# Nanobody mutations against a DUF2093 domain-containing protein

The target was a DUF2093 domain-containing protein from Alphaproteobacteria.

Target sequence: MSDFSFDKEFQGEAILEYGDSDFIILKAGAFVRCAVTNDPIQLDQLRYWNVDEQEAYKDVLVAKQRWIELNSEPGK

Starting nanobody, numbered sequentially along the chain: QWQLVESGGGLVQAGGSLRLSCTASGFTSPPNIMGWYRQTAGNEREWVAFITSSGRPSYADSVKGRFTISRDNAKNTVYLQMNSLKPEDTAVYYCAAWYVSRGGFFGEAHLYWGQGTPVTVSS

Co-folded model of the target and the binder:
């Protein structure tokens, strides 16, 4: 059985393109994964993302910590 | 007070059509994304279609080619034209609106829900 069947209601991973003011669903699915914790985020619970990194985050604390890490690398 | 008001649900025979509407009111700016979810008894809510303020739509595979989402930004209203309806489209359809802001660090969205409008497709 191929994991690429799109005829059924899957709880598979969606693929999104994140923008500054929106997001677009590129591949249908029920969830995305937090880039930091790898926890699933249901699409109706998706609240935090980074456009430049194309990363989603489980909650505001994870998003803030990730931002600090990305912006605390001197010489980059 | 934020409010999403849905209309257009009802009973229809298989192969028929319905048009759902949802109007957003009580907000200071238009929603960045509007769309529809649906839910059958005993199941998790699933997304159906989203549309951005620029009019770019996305559809779940199960409705692609049969449903069309559109929006009228002047009326803060999103529409879902549902054609070729099947019994498996029977669900409560929920309007959803996303307000997206950028707080200087990362994107942040706030999701608001309508009350739901039941759609029944008889076989």
């Amino acid at each position: 059985m191929s994991d690429f069947s799109f005829d059924k209601e899957f709880q598979g991973e969606a693929i999104l393109e994140y923008g500054d003011s929106d997001f677009i669903i590129l591949k249908a699915g029920a969830f995305v994964r937090c880039a930091v914790t790898n926890d699933p985020i249901q699409l109706d619970q998706l609240r935090y993302w980074n456009v430049d990194e194309q990363e989603a985050y489980k909650d505001v604390l994870v998003a803030k910590q990730r931002w600090i890490e990305l912006n605390s690398e001197p010489g980059k | 007070q934020w409010q999403l008001v849905e209309s257009g649900g009802g009973l229809v025979q298989a192969g028929g059509s319905l048009r759902l509407s949802c109007t957003a009111s009580g907000f200071t700016s238009p929603p960045n994304i509007m769309g529809w979810y649906r839910q059958t008894a005993g199941n998790e809510r699933e997304w159906v279609a989203f549309i951005t303020s620029s009019g770019r739509p996305s559809y779940a595979d199960s409705v692609k080619g049969r449903f069309t989402i559109s929006r009228d930004n002047a009326k803060n209203t999103v529409y879902l034209q549902m054609n070729s309806l099947k019994p498996e489209d029977t669900a409560v359809y929920y309007c959803a609106a996303w307000y997206v802001s950028r707080g200087g660090f990362f994107g942040e969205a706030h999701l608001y829900w309508g009350q739901g409008t039941p759609v029944t497709v008889s076989s």

All structures and binding outcomes described here were inferred by computation, and none was measured.

1. The first trial made G107Q in the binder's CDR3, where glycine had only a backbone hydrogen bond with target W49. By the model, the mutant was far more likely to bind, and it became the working design. Glutamine kept that bond and lay against target D20, W49 and V51, while binder E108 gained a salt bridge to target R47. The side chain probably filled space that glycine had left empty.

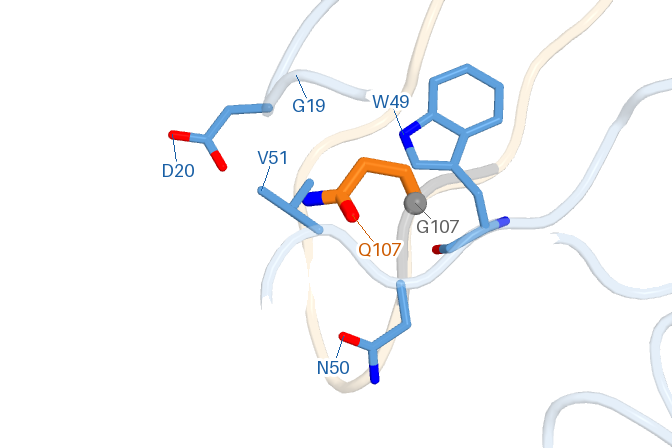
G107Q beside target D20, W49 and V51, with the old residue in gray, the new one in orange and the target in blue. Dashes in these pictures mark polar contacts in a single prediction; a bond that most other predictions lack is treated as absent in the text.

2. Y99I and F106A were made together in CDR3. Y99 had no stable target contact, whereas F106 rested against target Y48, V60, A63 and K64. The model rated binding more likely, and both mutations were kept. I99 also stayed off the target, A106 touched target Y57, and binder F105 gained contact with target K64. Removing the ring at 106 may have let the loop settle, though neither mutation was tested alone.

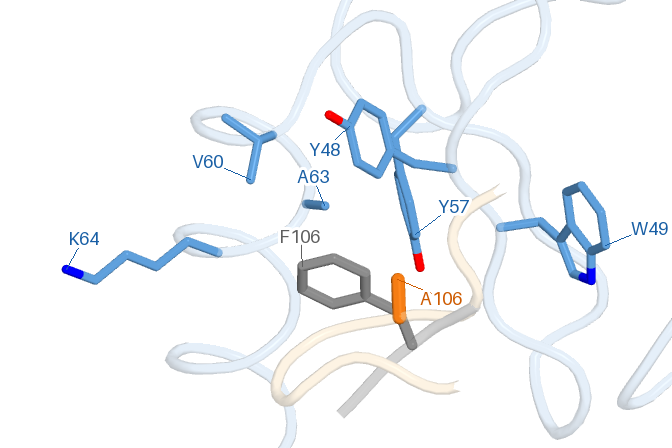
F106A with target Y48, Y57, V60, A63 and K64.

3. S58Y replaced a CDR2 serine that lay against target I25. Predicted binding became far less likely, and serine stayed. Tyrosine touched both I24 and I25 of the target, so the contacts alone did not explain the loss. The ring may have been too bulky beside this strand.

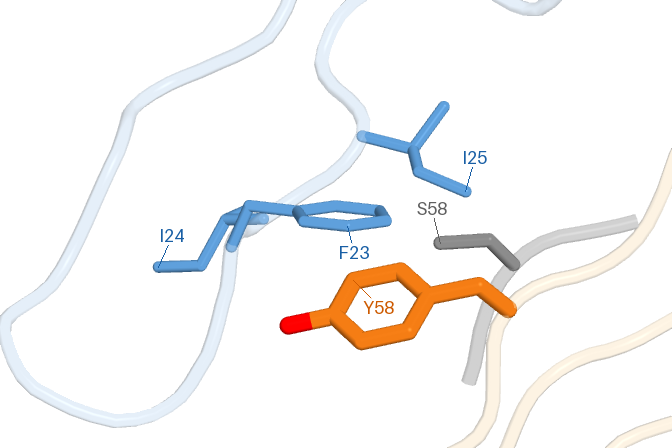
S58Y beside target F23, I24 and I25.

4. V100H changed a CDR3 valine that sat against target S21 and W49. This variant was far less likely to bind in the model and was dropped. Histidine still touched S21 and hydrogen-bonded to the backbone of target D20, but it left W49, and binder N32 lost its bond to the S21 backbone. A new polar bond was apparently a poor exchange for nonpolar contact with tryptophan.

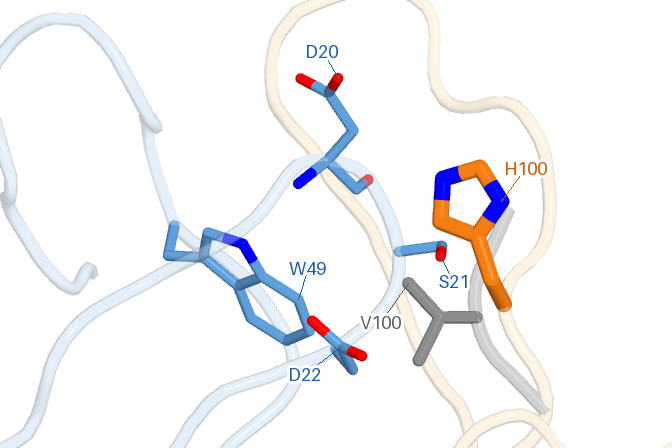
V100H among target D20, S21, D22 and W49.

5. Q107F and L111W put aromatic rings into CDR3. Q107 had contacted target D20, W49 and V51, and L111 had touched target D44. The model made the pair far less likely to bind, and neither was kept. The variant could not be placed reliably on the target, so no contacts showed which mutation was responsible.

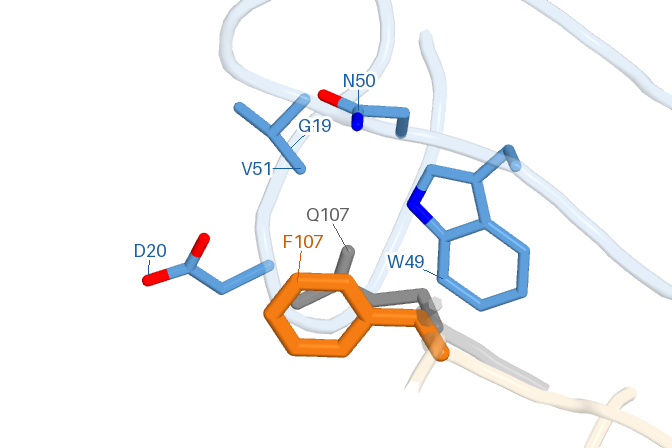
Q107F with target D20, W49 and V51.

6. L111W was next paired with F105Q. Binder F105 had lain against target helix residues K64 and W67, and L111 against target D44. Binding was computed to be less likely, leaving the working design unchanged. Q105 touched target W67 and hydrogen-bonded to N71, while W111 added target F23 and bonds to the L43 and L46 backbones. Further contacts appeared, including a salt bridge from binder R45 to target D44, but binder A106 and Q107 lost their packing against target Y57 and D20, respectively. The new polar bonds may not have repaid the lost packing.

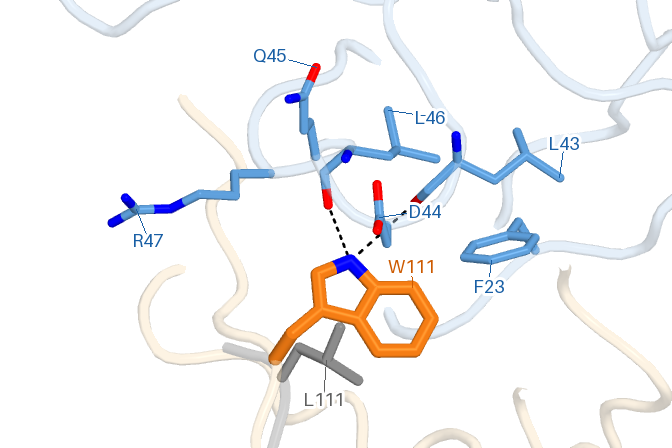
L111W near target F23, L43, D44 and L46.

7. V100I and S101R changed adjacent CDR3 residues. V100 had touched target S21 and W49, and S101 had no lasting contact. The pair raised the modelled likelihood of binding and entered the working design. Isoleucine kept valine's contacts and reached target D22, while R101 found no stable partner. A slightly larger nonpolar side chain plausibly fitted better, although arginine's charge might also have helped near this acidic loop.

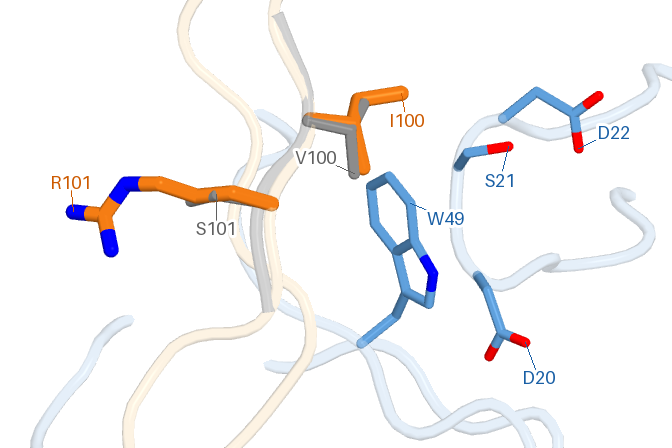
V100I and S101R with target D20, S21, D22 and W49.

8. Q107G restored the original glycine, removing a side chain that hydrogen-bonded to target D20 and touched W49 and V51. The reversion was far less likely to bind, by the model, and glutamine stayed. No dependable bound structure emerged, but the result supported the view that the glutamine side chain helped seat CDR3.

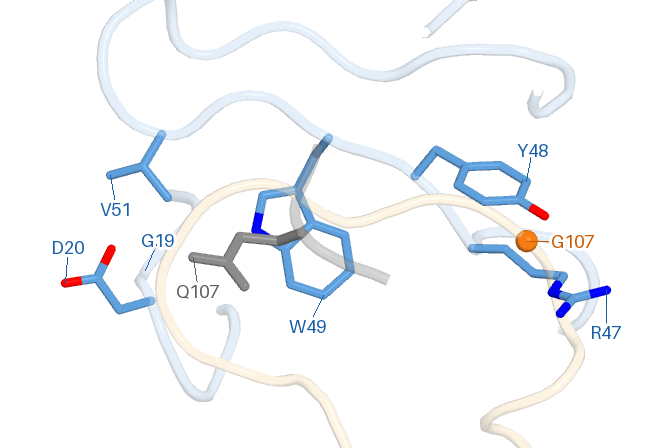
Q107G laid onto the earlier design's pose, with target D20, W49 and V51.

9. G104P replaced a CDR3 glycine that only grazed target W67. The model judged the mutant more likely to bind, and proline was carried forward. It too only brushed W67, so contacts did not account for the gain. Proline restricts the backbone and may have steadied a useful loop shape.

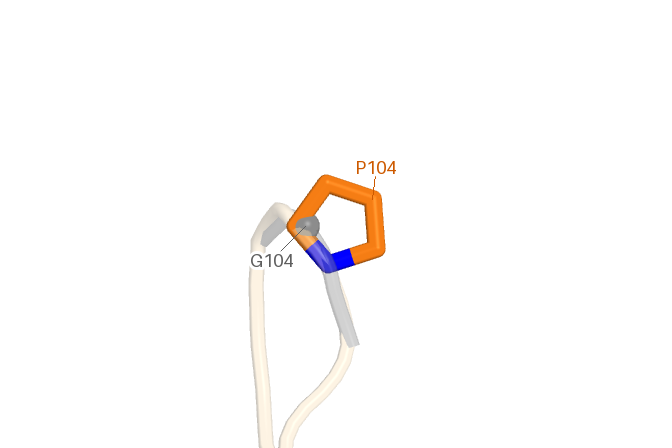
G104P, with no target residue close enough to be drawn.

10. I100S was combined with A109L. Binder I100 had touched target S21, D22 and W49, while A109 lay against target R47 and W49 and shared a backbone hydrogen bond with R47. The predicted chance of binding fell sharply, and both were discarded. L109 added target F23, but S100 retained only S21. In the binder framework, Y37 lost its bond to target D44, and W47 lost target G29 and L43. Thinner packing at 100 or crowding at 109 could have shifted the binder.

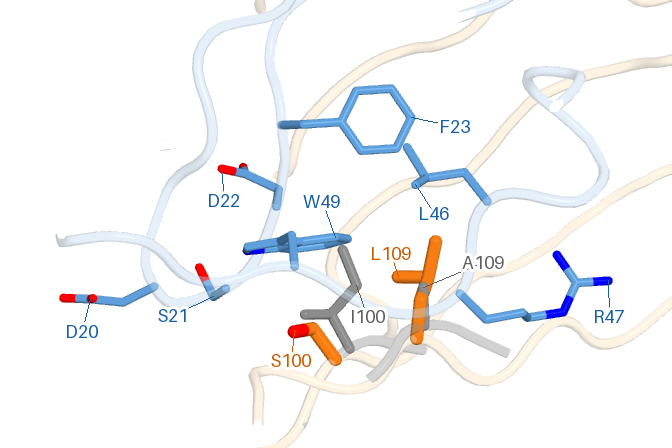
A109L and I100S with target S21, D22, F23, R47 and W49.

11. S58R returned to the CDR2 serine beside target I25. Binding came out less likely in the model, so serine remained. Arginine touched target I24 and hydrogen-bonded to the I25 backbone, but packing against I25 disappeared, as did the contact of binder W47 with target L43. As with tyrosine, a large side chain seemed to suit this site poorly.

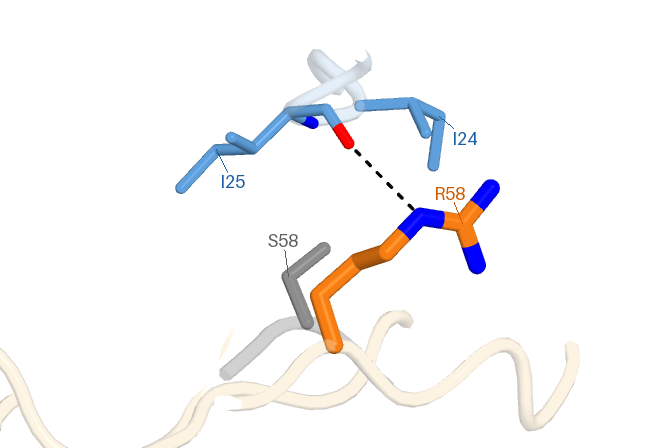
S58R beside target I24 and I25.

12. Q107G and H110S shortened two CDR3 residues. Q107 had engaged target D20 and W49, and H110 had hydrogen-bonded to target R47. The variant was predicted to be far less likely to bind and was set aside. G107 kept only the backbone bond with W49, and S110 had no stable contact. Binder R102 gained a salt bridge to target D20, but binder T52 and F105 lost target D22 and A63, respectively. Given trial 8, losing glutamine could have been enough to explain the drop.

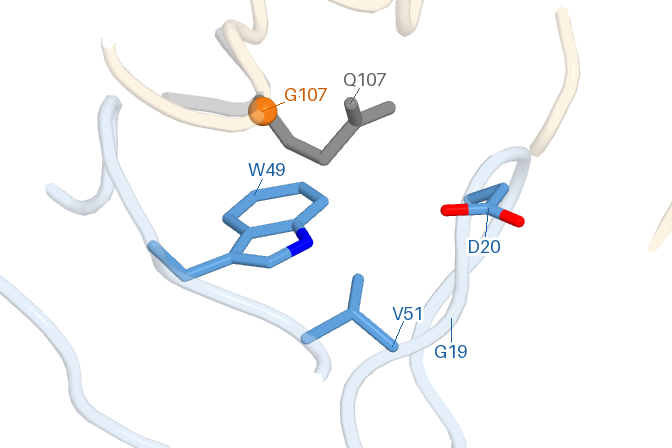
Q107G near target G19, D20, W49 and V51.

13. A109I and H110Q altered the alanine lying against target R47 and W49 and the histidine bonded to R47. Together they made binding less likely, by the model, and were not adopted. Both kept their bonds to R47, and isoleucine added target F23 and L46. The contacts gave no clear reason for the decline, though extra bulk at 109 may have strained the fit.

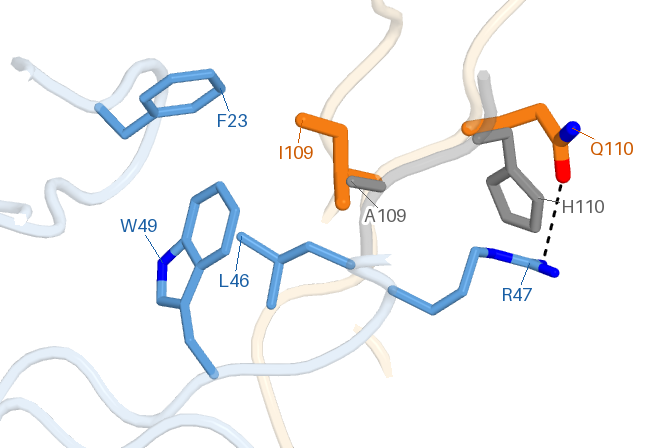
A109I and H110Q with target F23, L46, R47 and W49.

14. I100T and P104Q introduced polar side chains where I100 had met target S21, D22 and W49 and P104 had skimmed target W67. The modelled likelihood of binding fell, and the working design stood. Threonine hydrogen-bonded to the S21 backbone and kept W49 but lost D22, and binder A109 lost its packing against target R47. Q104 remained at the fringe of W67. Reduced nonpolar contact, a looser loop or both may have been responsible.

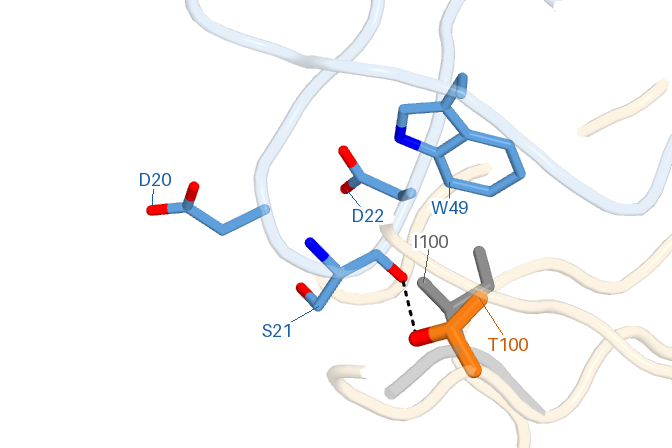
I100T among target D20, S21, D22 and W49.

15. H110E put an acidic residue in place of the histidine bonded to target R47. The model found it about as likely to bind, and histidine was retained. Glutamate formed a salt bridge with R47, whose benefit may have been offset by the cost of stripping water from the charges.

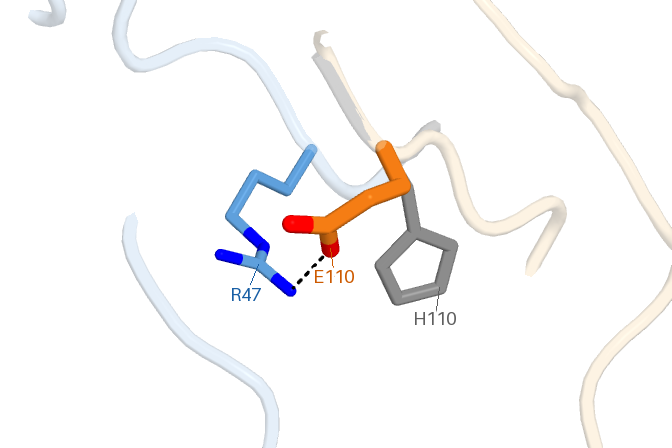
H110E beside target R47.

16. F105W enlarged the CDR3 ring resting on target A63, K64 and W67. The predicted likelihood of binding was essentially unchanged, and phenylalanine stayed. Tryptophan touched the same residues, suggesting that this helix face accepted either ring.

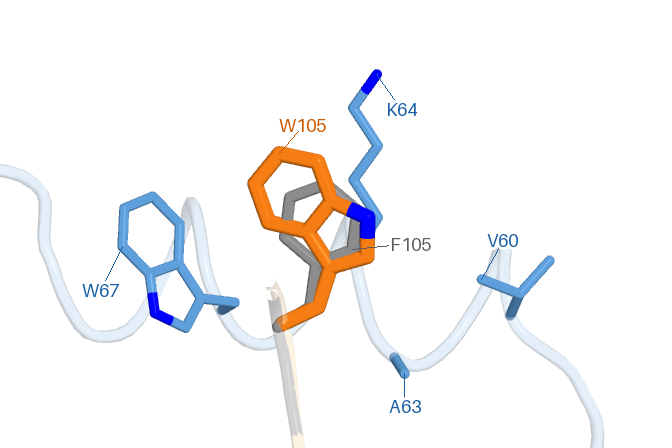
F105W with target V60, A63, K64 and W67.

17. N32L in CDR1 was paired with A109Q. Binder N32 had touched target S21 and bonded to its backbone, and A109 had sat against target R47 and W49. The model rated binding far less likely, and both were rejected. No trustworthy arrangement of the complex was found. Leucine cannot make asparagine's side-chain hydrogen bond, and glutamine may have crowded position 109, but the effects could not be separated.

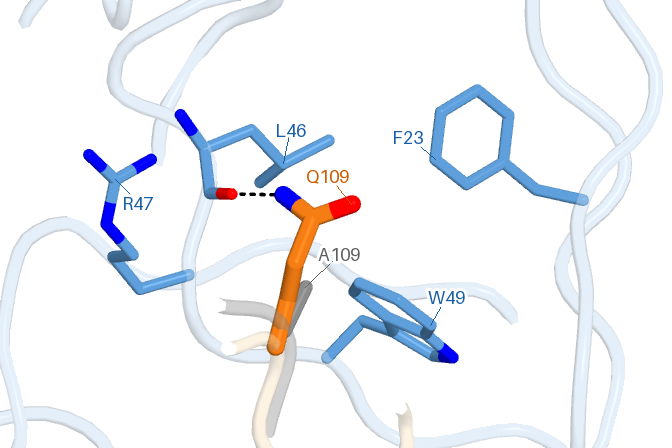
A109Q with target F23, L46, R47 and W49.

18. I100Q replaced the isoleucine that contacted target S21, D22 and W49. By the model, this mutant was far less likely to bind, and isoleucine stayed. Its placement on the target was too uncertain to read, but the outcome fitted a preference for a nonpolar residue at 100.

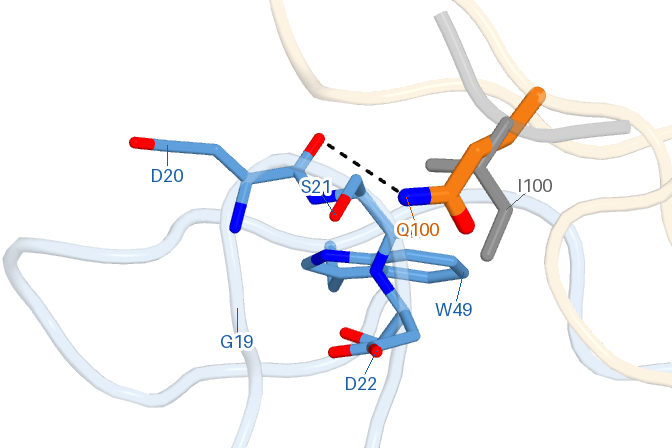
I100Q with target D20, S21, D22 and W49.

The best design overall was the working design from trial 9, carrying Y99I, V100I, S101R, G104P, F106A and G107Q, all in CDR3. By the model, it was far more likely to bind than the starting nanobody, and its interface was predicted with confidence.

Final sequence: QWQLVESGGGLVQAGGSLRLSCTASGFTSPPNIMGWYRQTAGNEREWVAFITSSGRPSYADSVKGRFTISRDNAKNTVYLQMNSLKPEDTAVYYCAAWIIRRGPFAQEAHLYWGQGTPVTVSS

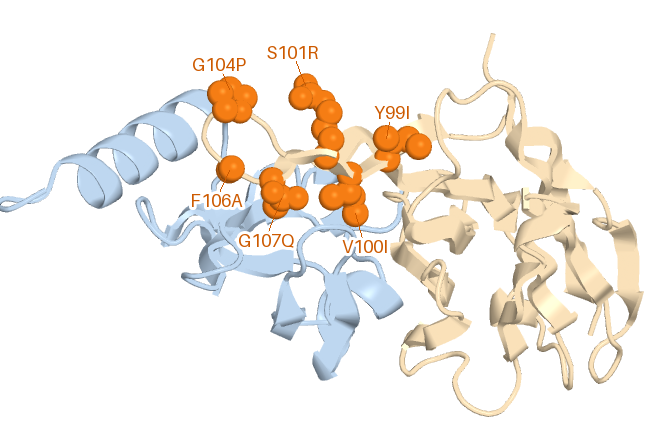
The final complex, with the target in pale blue, the binder in pale orange and side chains that differ from the start as orange spheres.

The predictions favored a binder whose CDR3 paired its backbone with target W49 and R47 through positions 107 and 109. Glutamine at 107, reaching target D20 and W49, had the clearest support. The model also favored a branched nonpolar residue at 100 and proline at 104. It accepted either phenylalanine or tryptophan at 105 against the target helix, and either histidine or glutamate at 110 facing target R47. Alanine at 106 and 109 belonged to the favored combination, though neither position was varied alone.

Outside CDR3, binder I33, W47 and F50 covered the target's nonpolar patch around F23 and I25, with a small serine preferred at 58. Binder N32 and Y37 bonded to the target backbone at S21 and D44. The predictions disfavored large residues at 58, polar ones at 100 and glycine at 107, as well as every pair that enlarged 109 or put tryptophan at 111, even when new contacts appeared.